Tuning a helical minibinder against a phage T4 protein

A tryptophan lends its broad aromatic ring to the helical binding site of our target, the uncharacterized 9.2 kDa protein from the Gp55-nrdG intergenic region of phage T4. Its partner here is a 91-residue minibinder. All structures and binding effects below are predicted by computation, not measured in a laboratory.

Target: MNPESKLSQRIAEERAKFFQNMKHNGIEDEVFLNWFWNNKYAACEGALSLSVAMMYEGWKGAKKFSLRASAFLDNKILT

Starting binder: VEEPIEQEEAIFDEIFETLLEELKTKRPRKLRRLVKRHQRPYLEGVREAIIQEGLPPETAFASAVRYARKNARKIIEFLKKEFIRREAAAQ

Predicted complex (target, then binder):
Amino acid sequence: MNPESKLSQRIAEERAKFFQNMKHNGIEDEVFLNWFWNNKYAACEGALSLSVAMMYEGWKGAKKFSLRASAFLDNKILT
Amino acid sequence: VEEPIEQEEAIFDEIFETLLEELKTKRPRKLRRLVKRHQRPYLEGVREAIIQEGLPPETAFASAVRYARKNARKIIEFLKKEFIRREAAAQ
């Protein structure tokens, strides 16, 4: 197997560690975690920062009532 | 024509300022500055969710405003707790 395979293994291990750490801190959204890993991870060096947590709150907020609440509230029996 | 970002930030300013006055914190200026610093990351998260999840932009923004109104206390308390923790660790 070539050096690219060994590098891919190290990257995969670090990614798994990042996902595990984020899930431990309550960030479990796979789409968000994939985006953050691919675009922001290097700048944050794997630590959960206040900015990362706020980005996730905004991400959740955008989704929370966009699709589910619109359909749900239209058809929801109270409570 | 005005920038949409400033209008969006003003909405969140109102939400968090109202709650900050209600909380009667010991360090209101410091907490307010912390909250304002993190409004842009919040909006970045909203915009990226729109892109990655294919959400309708107006609906997603309204959802994010509604979410912020419902969860502002939790968000502010989280920022306050983490800021204090990070300052202690820096010593």

The binder's second and third helices supply most of the interface. Each round mutates the baseline, meaning the best design so far, and mutations carry forward only when the variant outranks it.

Round 1: What do His38Phe and Glu48Met do in the second helix?

Result: The variant ranks lower. Phe38 keeps histidine's contacts with target Leu50 and Met54 and adds Ser51. Met48 still lies against target Trp35 and Trp59, but glutamate's hydrogen bond to Trp35 is gone, a loss that extra nonpolar contact may not repay.

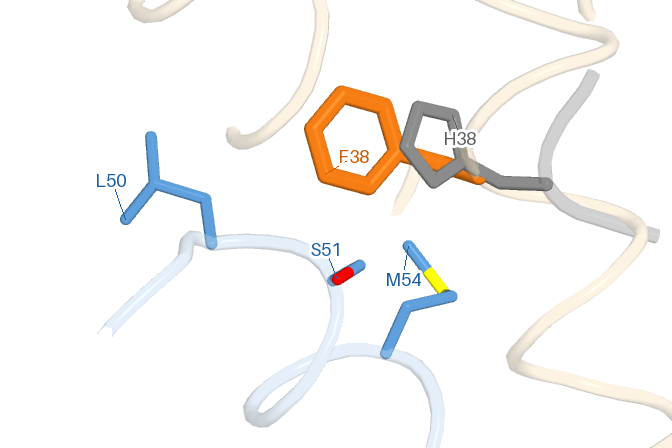
His38Phe beside target Leu50, Ser51 and Met54, with the old side chain gray, the new one orange and target residues blue. Dashes in these pictures mark polar contacts in a single prediction; the discussion ignores those that don't recur across predictions.

Round 2: How does Glu82Leu fare in the third helix?

Result: The ranking is essentially unchanged. Both side chains touch target Leu50, so making this contact more hydrophobic brings no evident benefit.

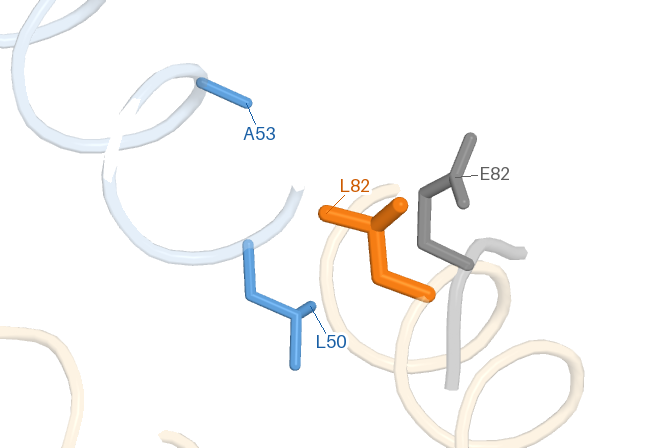
Glu82Leu with target Leu50 and Ala53.

Round 3: What about Gly45Met, Gln52Trp and Ser63Asp?

Result: This design ranks far worse, and no reliable bound structure emerges. In the baseline, Gly45 grazes target Met55, Gly58 and Trp59, Gln52 meets Trp35 and Trp59, and Ser63 hydrogen-bonds to the target backbone. Added bulk or a buried charge could disrupt that close fit, but the cause is unresolved.

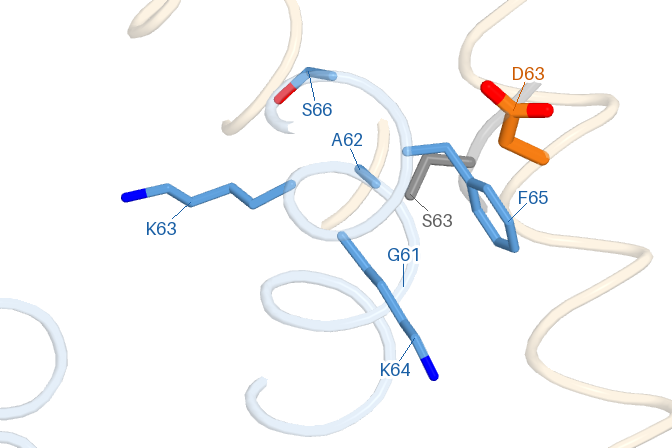
Ser63Asp with target Gly61 through Ser66.

Round 4: What follows from His38Gln and Tyr67Ala?

Result: Binding is predicted to be slightly worse. Gln38 retains contact with target Leu50 and Met54. Ala67 gives up tyrosine's hydrogen bond to target Glu57, and polar links to target Lys40 and Trp35 also disappear. Any of these losses might contribute.

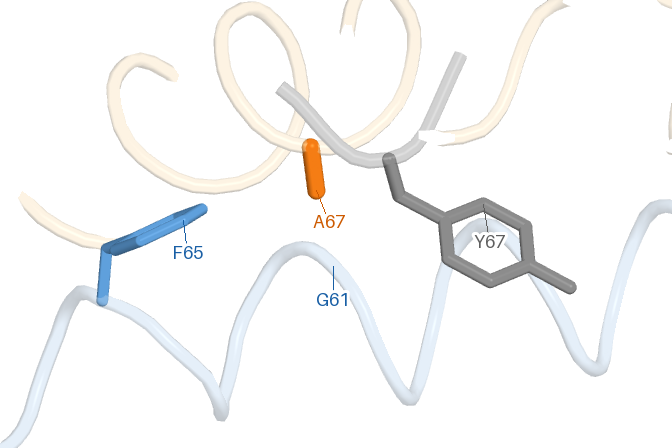
Tyr67Ala near target Gly61 and Phe65, with the old binder overlaid on the new pose.

Round 5: Where do Pro41Ile and Tyr67His land?

Result: They rank about level with the baseline. Ile41 touches target Met54 and Met55, where proline touched Ser51 and Met55. His67 preserves the hydrogen bond to target Glu57, suggesting that a smaller polar ring can fill this role.

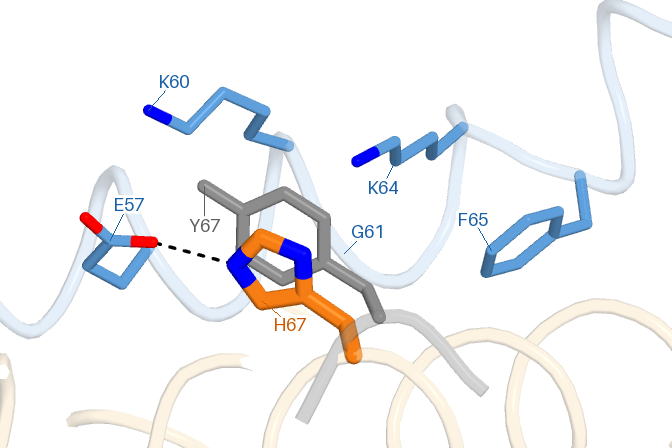
Tyr67His with target Glu57, Gly61 and Lys64.

Round 6: How do Ala49Tyr, Tyr67Trp and Arg86Leu perform together?

Result: The variant is expected to be a weaker binder. Tyr49 reaches beyond target Trp59 to Ala62 and Lys63, Trp67 still bonds to target Glu57, and Leu86 keeps target Leu50 but leaves Ser49. Binder Glu48 and Glu53 lose packing against Trp59 and Lys63 respectively, so the new tyrosine may crowd its neighbors.

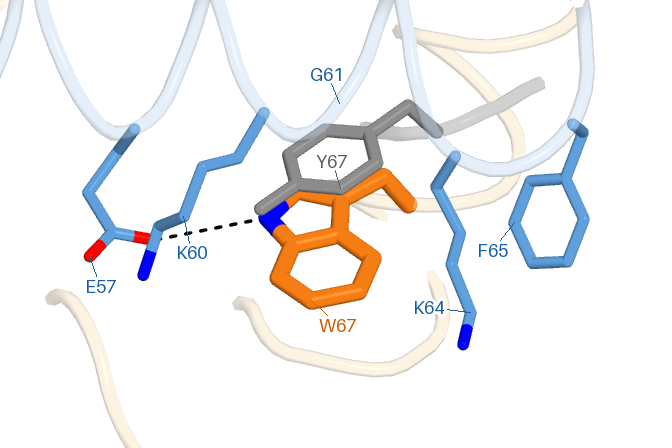
Tyr67Trp with target Glu57, Gly61, Lys64 and Phe65.

Round 7: What does Arg66Phe do alone?

Result: Predicted binding stays much the same. Arginine touched only target Phe65, while the new ring also reaches Arg68, Ala69 and Phe72. Binder Ile75 and Leu79 lose contact with target Met54, perhaps offsetting the wider footprint.

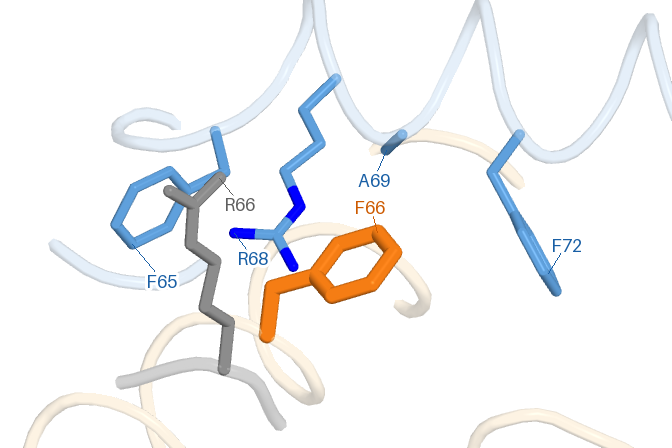
Arg66Phe near target Phe65, Arg68, Ala69 and Phe72, with the old binder overlaid on the new pose.

Round 8: What happens with Glu48Val, Ser63Tyr and Ile75Phe?

Result: The combination is inferior by the score. Val48 cannot hydrogen-bond to target Trp35, and Tyr63 rests on target Phe65 without serine's backbone bonds. Phe75 extends from target Met54 to Glu57, apparently too little compensation.

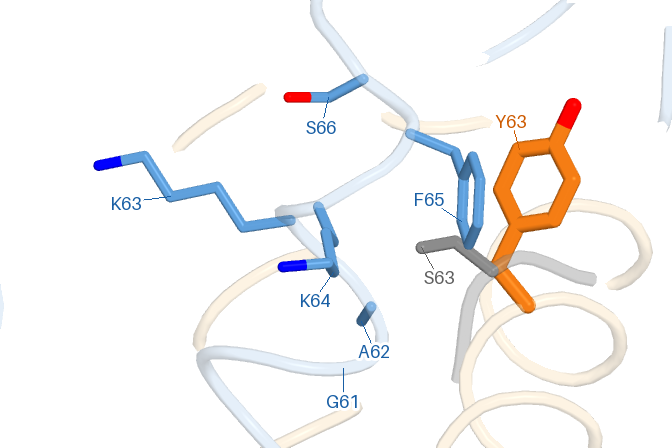
Ser63Tyr with target Gly61 through Ser66.

Round 9: And Glu44Ile, Glu48Gln and Ser63Leu?

Result: This set ranks slightly lower. Ile44 trades a salt bridge to target Lys40 for contact with Trp35 and Met55, and Leu63 forfeits the backbone bonds. Gln48 keeps the hydrogen bond to target Trp35, which may help explain the milder decline.

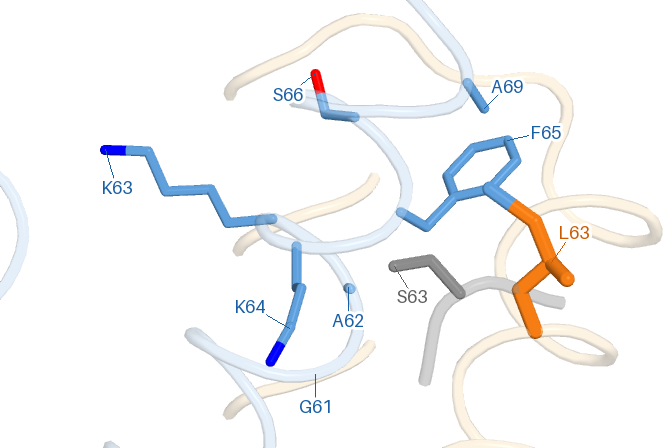
Ser63Leu with target Gly61 through Ser66 and Ala69.

Round 10: How does Phe78Leu compare?

Result: It ranks higher and becomes the baseline. Phenylalanine touched target Leu50 and Ala53, whereas leucine touches only Ala53. One helical turn away, binder Lys74 gains a salt bridge to target Glu57. The smaller side chain may let the helices settle so that these charges pair.

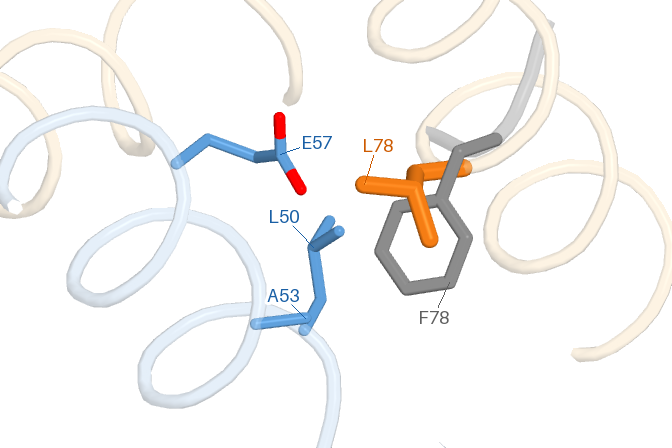
Phe78Leu with target Leu50, Ala53 and Glu57.

Round 11: What comes of Pro41Asn and Ala60Gly?

Result: The pair is predicted to bind slightly better, and both carry forward. Asn41 keeps the baseline's contacts with target Ser51, Met54 and Met55, adding a hydrogen bond to Ser51 that proline's side chain cannot make. Gly60 only brushes target Ala62, where alanine sat against it. Either the new bond or the extra room could be responsible.

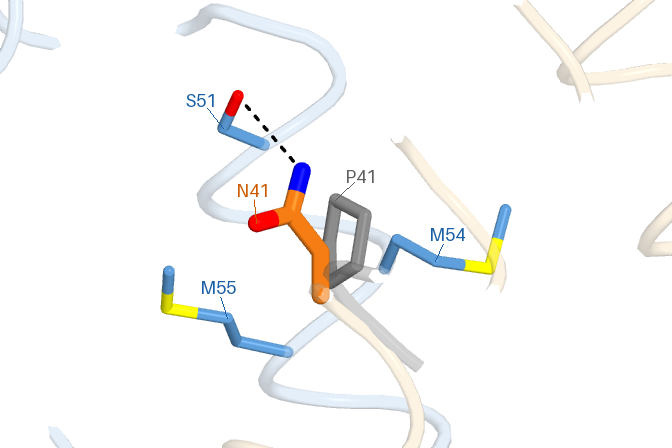
Pro41Asn with target Ser51, Met54 and Met55.

Round 12: What is the effect of Thr59Val and Tyr67Ala?

Result: The ranking hardly moves. Val59 stays against target Ser66 and adds a hydrogen bond to it through its own backbone. Ala67 loses target Glu57 and Lys64, so tyrosine's contacts seem either dispensable or compensated here.

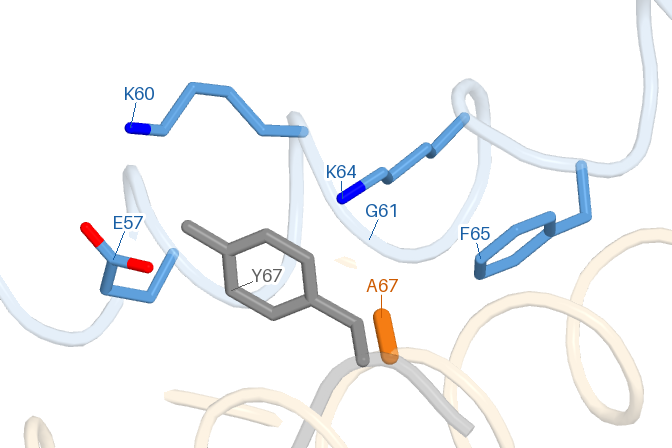
Tyr67Ala with target Glu57, Gly61 and Lys64.

Round 13: Where do Leu31Ala, Ser63Ala and Arg66Lys leave the design?

Result: It is about equal by the score. Binder position 31 has no consistent target contact before or after, and Lys66 merely skims target Phe65. Ala63 loses serine's hydrogen bonds but still nestles against target Ala62 and Phe65, hinting that small size matters more than the hydroxyl.

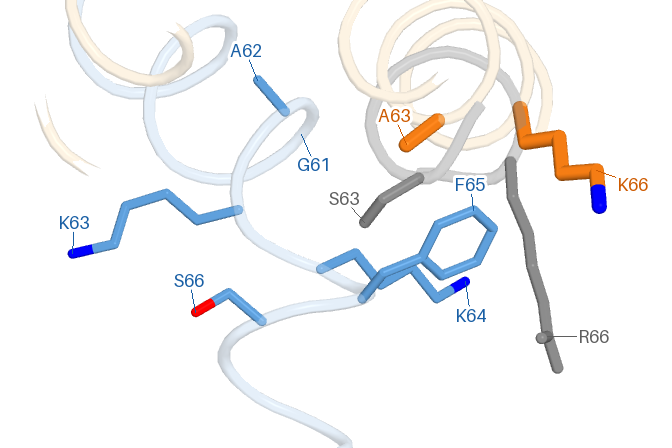
Ser63Ala and Arg66Lys with target Gly61 through Ser66.

Round 14: How about Thr59Val and Arg66Leu?

Result: Expected binding is about the same, so neither is kept. Val59 adds target Ala69 to its Ser66 contact, and Leu66 takes arginine's place against target Phe65. Nonpolar side chains appear tolerated at both positions.

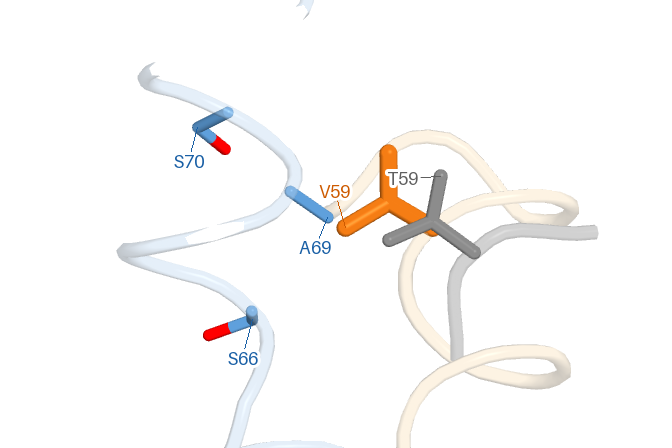
Thr59Val with target Ser66, Ala69 and Ser70.

Round 15: What if His38Gln accompanies Thr59Val and Arg66Leu?

Result: The trio ranks slightly better and forms the new baseline. Val59 meets target Ser66 and Ser70, and Leu66 stays on target Phe65. Gln38 keeps target Leu50 and Met54 but drops Ser51. Comparison with round 14 points to glutamine as the difference, although the contacts do not explain why, and it brought no net gain alongside Tyr67Ala in round 4.

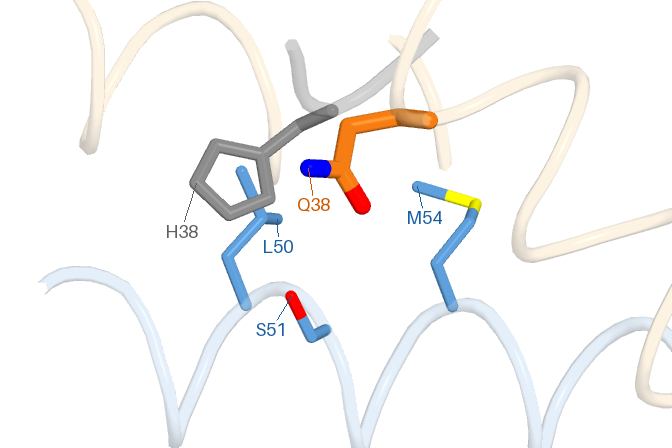
His38Gln with target Leu50, Ser51 and Met54.

Round 16: What do Ser63Ala and Tyr67Asp do together?

Result: They are predicted to bind worse. Ala63 loses the backbone bonds and its contact with target Ala62. Asp67 gains a salt bridge to target Lys64 but abandons Glu57, Lys60 and Phe65. Alanine was tolerated at each position in separate rounds, so the cost may come from changing both at once or from placing a negative charge near target Glu57.

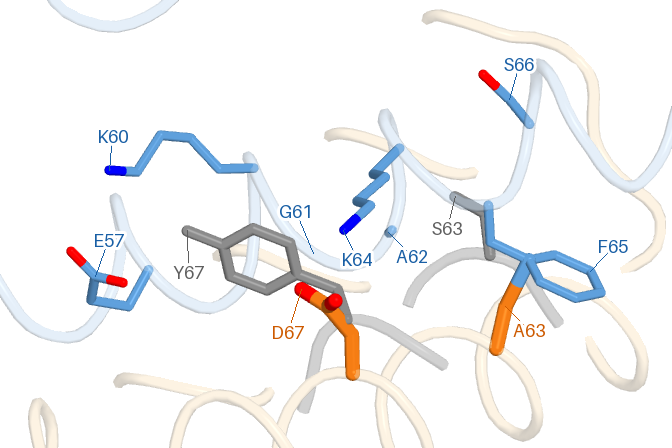
Tyr67Asp and Ser63Ala with target Glu57, Gly61, Ala62, Lys64 and Phe65.

The best design overall comes from round 15 and ranks far higher than the start. It carries His38Gln, Pro41Asn, Thr59Val, Ala60Gly, Arg66Leu and Phe78Leu.

Final binder: VEEPIEQEEAIFDEIFETLLEELKTKRPRKLRRLVKRQQRNYLEGVREAIIQEGLPPEVGFASAVLYARKNARKIIELLKKEFIRREAAAQ

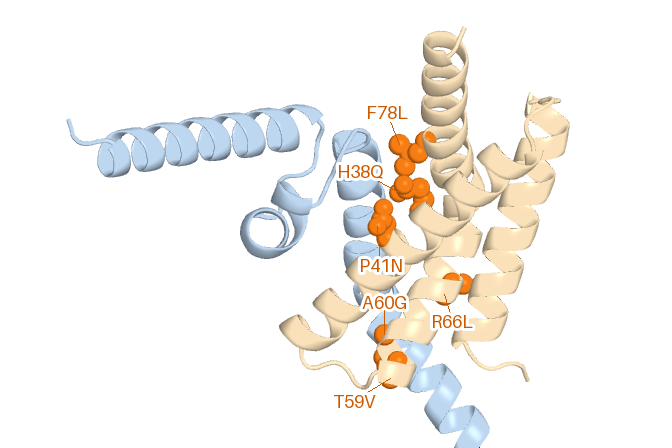
The final complex, with the target pale blue, the binder pale orange and side chains that differ from the start as orange spheres.

So what does this target want? Along the binder's second helix, the predictions favor side chains that combine packing with polarity: glutamine at 38 against target Leu50 and Met54, asparagine at 41 bonding to target Ser51, and glutamate at 48 lying on target Trp35 and Trp59 while bonding to the former. Binder Glu44 and Glu53 add salt bridges to target Lys40 and Lys63.

Along the third helix, they favor small residues at 60 and 63, close to the target helix, and leucine over phenylalanine at 78, with binder Lys74 paired to target Glu57. Tyrosine fits at 67 but appears replaceable, while added hydrophobicity at 59, 66 or 82 earns little by itself. The choices to avoid, with the caution that each was tested only in combination, are nonpolar residues at 48, large or charged ones at 63, aspartate at 67, and extra bulk at 45, 49 or 52, facing target Trp59.